Side-chain changes in a minibinder against a DinB family protein

The target was a DinB family protein from Micrococcales.

Target sequence: MGRVEGSWRQATDRASALPDGAVDVSVEGEWCFSQTLRHLVFATGAWLSRGIQGAEEPFHPLGQPRAGWEDDGVDLAFFASTPPPYEEMPAVRSERLAQVREFLASVDDAGLDEERRHPWSPEYPETVRSCFHVILEEEWEHLRYALRDLDALDDAAAQGR

Starting binder sequence: PRRFLYREGDNVTVFDEDEIPVIESSEDLDEYMREFLEENETPSVEEILIALLLLAEGLEIEQ

The predicted pose of the binder on its target:
């Protein structure tokens, strides 16, 4: 078996091959591809940098929290109010994913059971393992939507739109 | 036996074929991830890493 079809690397390559501006197009009212990458940057900051590692500055300014999260200890003014140039997003994403991999290389199975707290609601307990569950769930859920949306954008491009 | 490679700069991690699920399509990946997230209550570090690599980068077969 070769490389896994439909990975984030493949999705990013597909997005980069689309006409200029396509990554900023919302399909059926959903986040555009660029917004999705911004959210995943935010989610890794939330669950790895803050939840697992307790970093004082967990977020990247190019991240994008969900609307209505200003009361969850997140200063929305920290995040860019206008979309960044798309070309900046793959490198920032790659850096965050590398940080996840580096942390995994530093921990053993017992370390996965260490207690943590929910990054927005510290009264809710977490573990290192449960934080990784959220990281993987975010990556998987958004990949599914991104691939569907890329298929729709590919079809529109093929039809001359 | 086949081996799978993951490259991170100069570092290469090698997985034996029996450590990696057979993923040939996005539907296979989707099924694997759904079962992983719903049914594997205590994944190991290696299992988490494999899931992350399948989602993010894909794996290459060593020739």
């Amino acid at each position: 078996m070769g490389r896994v079809e439909g990975s984030w690397r493949q999705a990013t390559d597909r997005a980069s091959a689309l006409p200029d501006g396509a990554v900023d197009v919302s399909v059926e009212g959903e986040w555009c591809f660029s917004q999705t990458l911004r959210h995943l940057v935010f989610a890794t900051g939330a669950w790895l940098s803050r939840g697992i590692q307790g970093a004082e500055e967990p977020f990247h300014p190019l991240g994008q929290p969900r609307a209505g999260w200003e009361d969850d200890g997140v200063d929305l003014a920290f995040f860019a109010s206008t979309p960044p140039p798309y070309e900046e997003m793959p490198a920032v994403r790659s850096e965050r994913l590398a940080q996840v991999r580096e942390f995994l290389a530093s921990v053993d199975d017992a370390g996965l059971d260490e207690e943590r707290r929910h990054p927005w609601s510290p009264e809710y307990p977490e573990t290192v393992r449960s934080c990784f569950h959220v990281i993987l769930e975010e990556e998987w859920e958004h990949l599914r939507y991104a691939l569907r949306d890329l298929d729709a954008l590919d079809d529109a491009a093929a039809q001359g739109r | 036996p086949r081996r799978f490679l993951y490259r991170e700069g100069d570092n290469v991690t090698v997985f034996d074929e029996d450590e990696i699920p057979v993923i040939e399509s996005s539907e296979d990946l989707d099924e694997y991830m759904r079962e992983f997230l719903e049914e594997n209550e205590t994944p190991s570090v290696e299992e988490i890493l494999i899931a992350l690599l399948l989602l993010a980068e894909g794996l290459e077969i060593e020739q």

All structures and binding effects described here were predicted by computation, and none was measured.

The first variant carried Phe4→Ile in the binder's first strand, where the phenylalanine had no steady contact with the target. The predicted effect on binding was a probable wash. Isoleucine found no lasting partner either, which likely explained the indifference, and the starting design remained the incumbent.

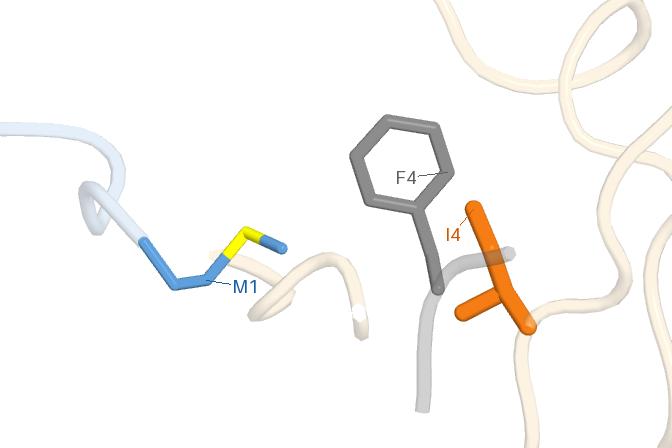
Phe4→Ile near target Met1, with the old side chain in gray, the new one in orange and the target in blue. Only one of the repeated predictions is pictured each time, with dashes for its possible hydrogen bonds; the description keeps to bonds found in a majority of the models.

Leu52, in the binder's second helix, rested against target Val100 and Leu136. Were the binder to take on Leu52→Phe, the expected result would be an improvement in binding. The ring kept both partners and reached target Leu97 and Arg101, while binder Leu54 and Leu55 gained backbone hydrogen bonds to target Ser7. The larger side chain probably filled this mostly nonpolar patch more completely. This variant became the incumbent.

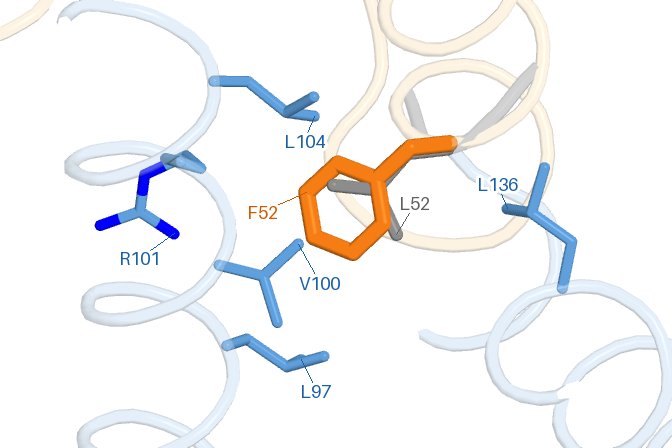
Leu52→Phe among target Leu97, Val100, Arg101, Leu104 and Leu136.

Glu57→Leu replaced a binder loop residue that formed a salt bridge with target Arg101 and a backbone hydrogen bond to target Arg3. Introducing it raised the predicted affinity. Leucine preserved the backbone bond and lay against target Leu97 and Arg101, suggesting that nonpolar contact was worth more here than the charge pair. The change was carried forward with Phe52 in the new incumbent.

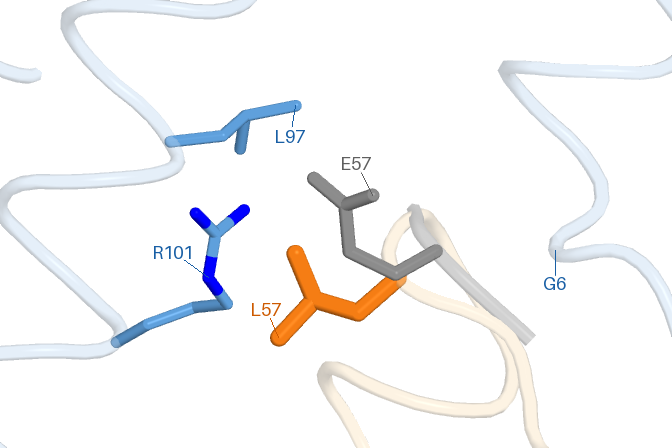
Glu57→Leu beside target Gly6, Leu97 and Arg101.

Farther along that loop, Glu60 only grazed target Gly2 and Arg3. According to the prediction, Glu60→Tyr made the binder worse at holding the target. Tyrosine leaned on Arg3 and hydrogen-bonded to it, but binder Ile61 lost its own contact with that arginine. The ring may have competed with its neighbor for the same surface.

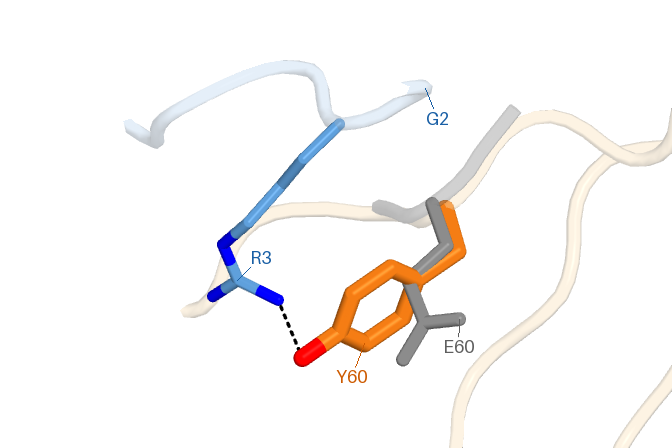
Glu60→Tyr with target Gly2 and Arg3.

Leu59→Pro altered a binder loop residue joined to target Val4 by a hydrogen bond between backbones. The computed verdict was a probable impairment. Proline merely brushed Val4, and the bond disappeared. With no amide hydrogen and a restricted backbone, proline was probably ill suited to such pairing.

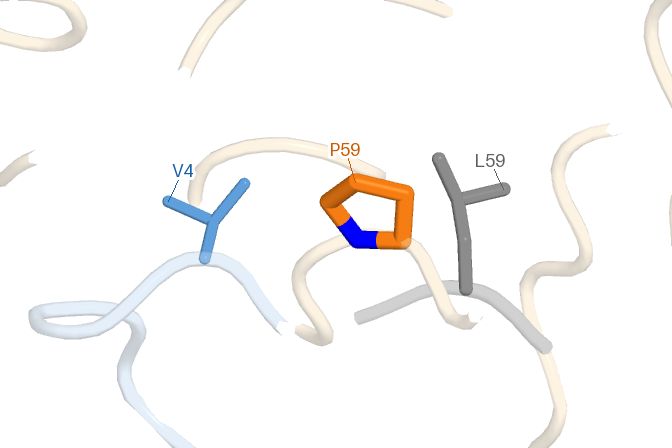
Leu59→Pro near target Val4, with the old binder laid onto the new pose.

Arg7, in the binder's first strand, had no persistent partner on the target. With Arg7→Pro, the expected result was weaker binding. Proline made only glancing contact with target Arg101, and binder Phe4 and Glu8 lost touch with target Val4 and Glu102, respectively. It may have distorted the strand that positioned those residues.

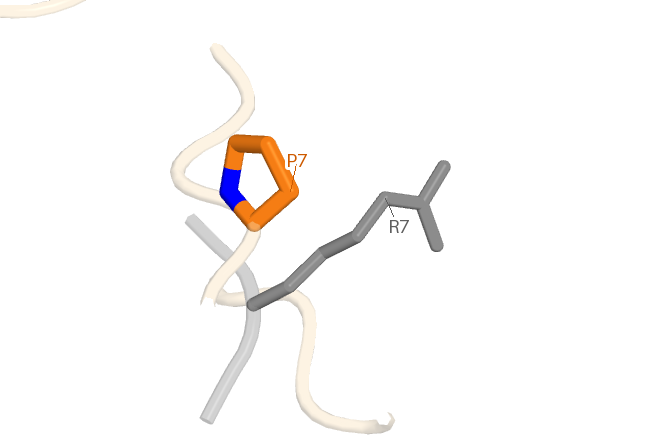
Arg7→Pro, with the old binder laid onto the new pose and no target residue close enough to draw.

Leu55, in the binder's second helix, touched target Trp140 and made backbone hydrogen bonds with target Ser7 and Trp8. Introducing Leu55→Phe sharply lowered the predicted affinity. The bonds survived, and the ring met target Trp8, Leu136, Glu139, Trp140 and Leu143, but binder Phe4 and Glu8 lost contacts. Accommodating the extra bulk may have shifted the binder, so that touching more residues did not mean fitting better.

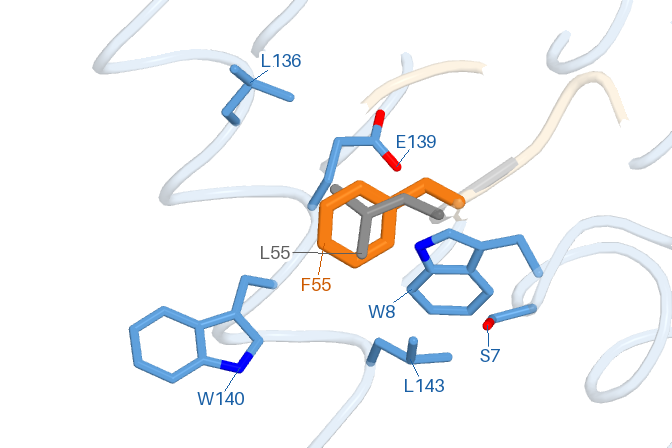
Leu55→Phe among target Ser7, Trp8, Leu136, Glu139, Trp140 and Leu143.

Glu60→Trp returned to the binder loop position that skimmed target Gly2 and Arg3. The prediction had this variant holding the target less well than the incumbent. The indole spread over target Met1, Gly2 and Arg3, yet binder Ile61 again parted from Arg3. As with tyrosine, a large ring seemed to gain contacts at its neighbor's expense, and losing a negative charge near the arginine may also have mattered.

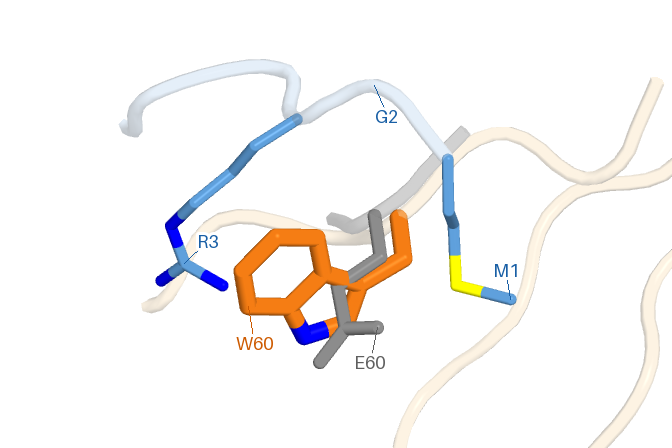
Glu60→Trp with target Met1, Gly2 and Arg3.

Glu8→Lys reversed a charge in the binder's first strand, where glutamate touched target Arg101, Ala105 and the like-charged Glu102. In the model, this was a probable impairment. Lysine retained only the Glu102 contact. Any relief of repulsion was perhaps outweighed by placing a positive charge near Arg101.

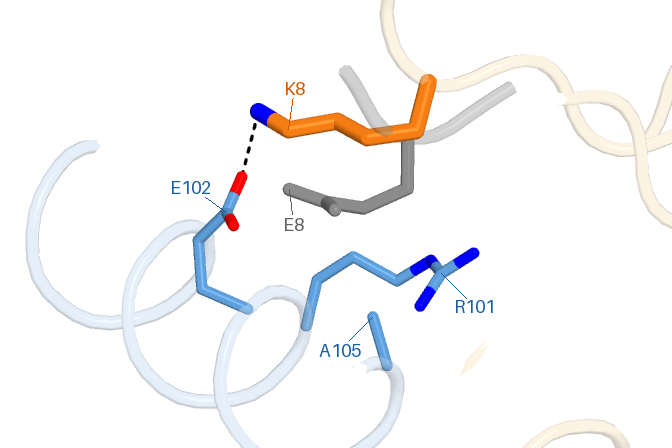
Glu8→Lys beside target Arg101, Glu102 and Ala105.

Val45, early in the binder's second helix, contacted target Val107, Asp108, Asp109 and Leu112, with a backbone hydrogen bond to Asp109. Were the binder to adopt Val45→Ala, binding would be expected to stay about the same. Alanine kept that bond and the contacts with Val107 and Asp108, suggesting that backbone placement mattered more than side-chain size. The incumbent kept its valine.

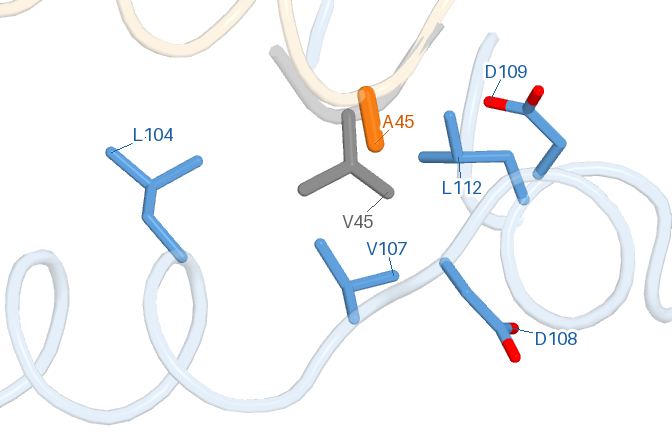
Val45→Ala with target Leu104, Val107, Asp108, Asp109 and Leu112.

In the same helix, Ala51 sat against target Leu136. Introducing Ala51→Glu greatly reduced the computed affinity. Glutamate still touched Leu136 but gained no polar partner on the target. The likely cost was stripping water from a carboxylate to press it against a hydrocarbon surface.

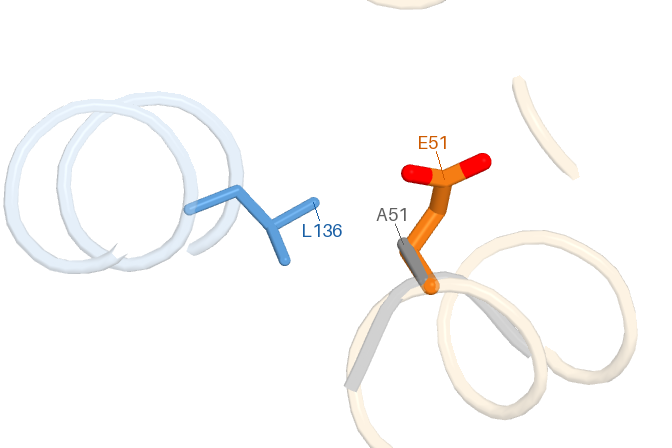
Ala51→Glu beside target Leu136.

Arg34, in the binder's first helix, lay along target Trp140. According to the prediction, Arg34→Leu left the binder about as good at holding the target as before. Leucine made the same contact, and the other contacts were unchanged, so the arginine's charge appeared dispensable. The change was not carried forward.

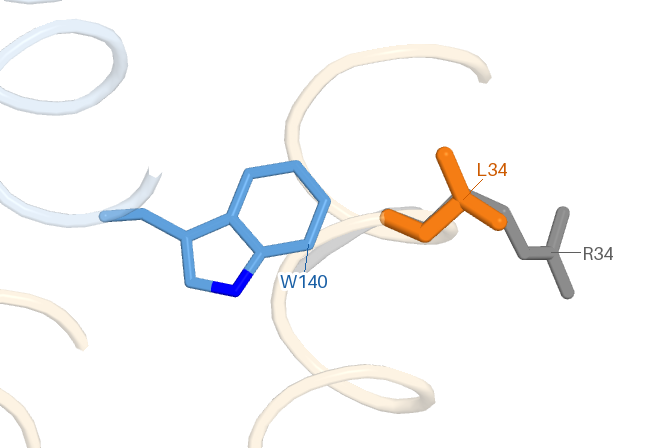
Arg34→Leu beside target Trp140.

Met33→Phe changed the adjacent binder residue, which also touched target Trp140. The modelled effect was a probable impairment. Phenylalanine maintained the contact, but binder Asp30 and Arg34 no longer nestled against the tryptophan. A rigid ring probably shared that surface less readily than flexible methionine.

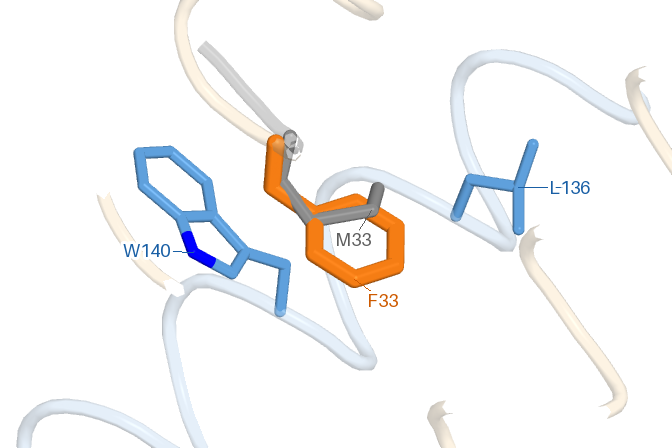
Met33→Phe with target Leu136 and Trp140.

Ala56, in the loop just beyond the binder's second helix, touched target Leu97. Given Ala56→Phe, the binder was expected to lose some binding strength. The ring added target Trp8 and Glu139, while binder Ala51 lost target Leu136 and binder Glu8 lost target Glu102 and Ala105. The site seemed to accept bulk only by disturbing the fit elsewhere.

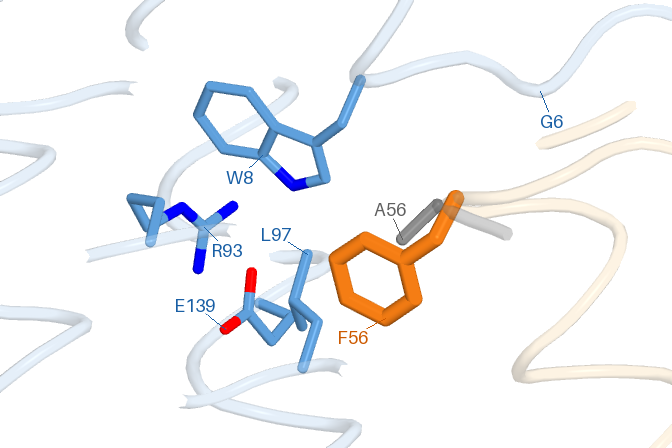
Ala56→Phe among target Gly6, Trp8, Arg93, Leu97 and Glu139.

Ile61, near the binder's C terminus, covered target Gly2, Arg3 and Val4 and shared a backbone hydrogen bond with Gly2. Introducing Ile61→His lowered the predicted affinity. Histidine kept the bond and its hold on Gly2 and Val4 but lost Arg3. The flat, more polar ring probably matched this stretch less well than a branched hydrocarbon.

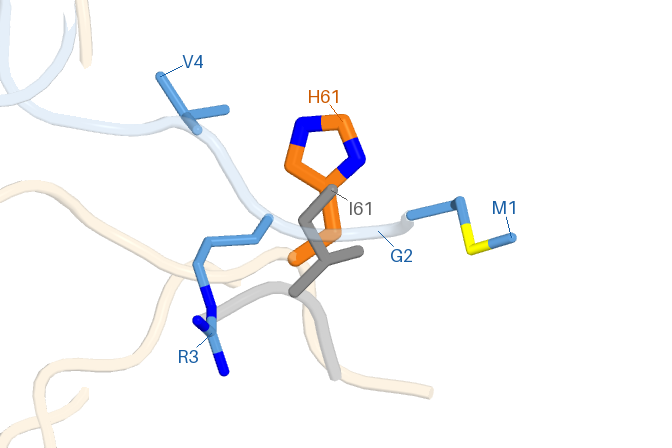
Ile61→His with target Met1, Gly2, Arg3 and Val4.

Met33→Tyr revisited the binder's first-helix methionine that rested on target Trp140. By the prediction, it weakened the binder's hold. Tyrosine still met Trp140, but binder Asp30 lost its hydrogen bond to that residue and its contact with target Arg144. Both aromatic replacements thus appeared to unsettle the neighbors gathered around the tryptophan.

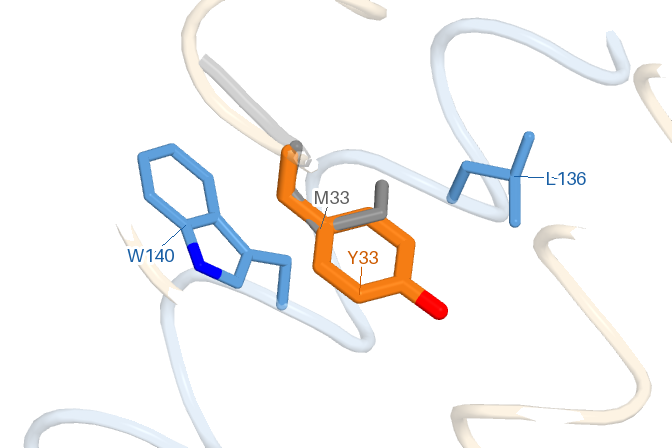
Met33→Tyr with target Leu136 and Trp140.

Leu37→Lys changed a residue in the binder's first helix that contacted target His133, Leu136, Glu137 and Trp140. The prediction was a probable impairment. Lysine formed a salt bridge with Glu137 but gave up the leucine's close packing, for which the charge pair was apparently poor compensation.

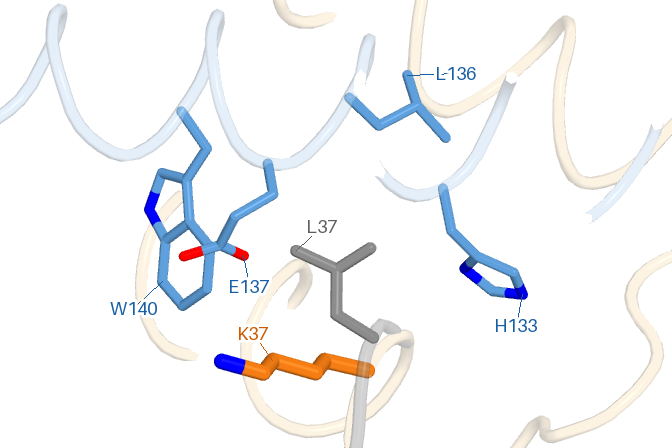
Leu37→Lys among target His133, Leu136, Glu137 and Trp140.

In the incumbent, Phe4 of the binder's first strand had come to rest on target Val4. Were the binder to take on Phe4→Asn, the expected result would be weaker binding. Asparagine made no steady target contact. Isoleucine had been tolerated before the Val4 contact arose, so the cost could have reflected either that lost contact or a need for a nonpolar residue in the strand.

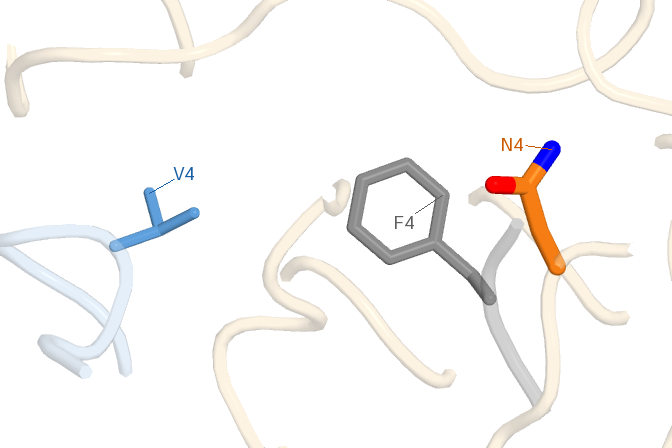
Phe4→Asn near target Val4.

The best design overall carried Leu52→Phe/Glu57→Leu. It was predicted to bind far better than the starting design, and its interface was modelled with confidence.

Final binder sequence: PRRFLYREGDNVTVFDEDEIPVIESSEDLDEYMREFLEENETPSVEEILIAFLLLALGLEIEQ

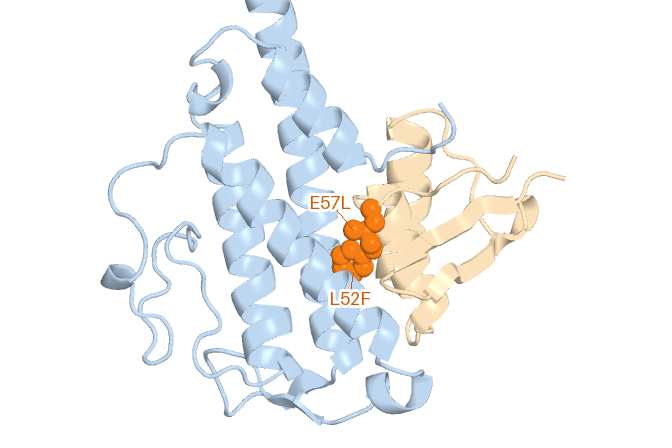
The final complex, with the target in pale blue, the binder in pale orange and the changed side chains, Phe52 and Leu57, as orange spheres.

The predictions favored nonpolar side chains sized to their sites. Binder position 52 gained from an aromatic ring, which in the final design lay against target Val100, Leu104, Phe132, Ile135 and Leu136, and position 57 gained from leucine beside target Leu97 and Arg101. Around target Leu136 and Trp140, the preferred binder residues were flexible Met33, aliphatic Leu37 and Leu55, and small Ala51. Along the target's N-terminal stretch, the favored design kept backbone hydrogen bonds from binder residues 54, 55, 57, 59 and 61, with nonpolar contact from Phe4 and Ile61. Binder position 34 tolerated leucine, and position 45 tolerated alanine.

The predictions argued against aromatic bulk at binder positions 33, 56, 60 and especially 55, against lysine at 8 or 37 and especially glutamate at 51, against proline at 7 or 59, and against polar replacements at 4 or 61. Extra contacts or a new salt bridge did not in themselves improve predicted binding.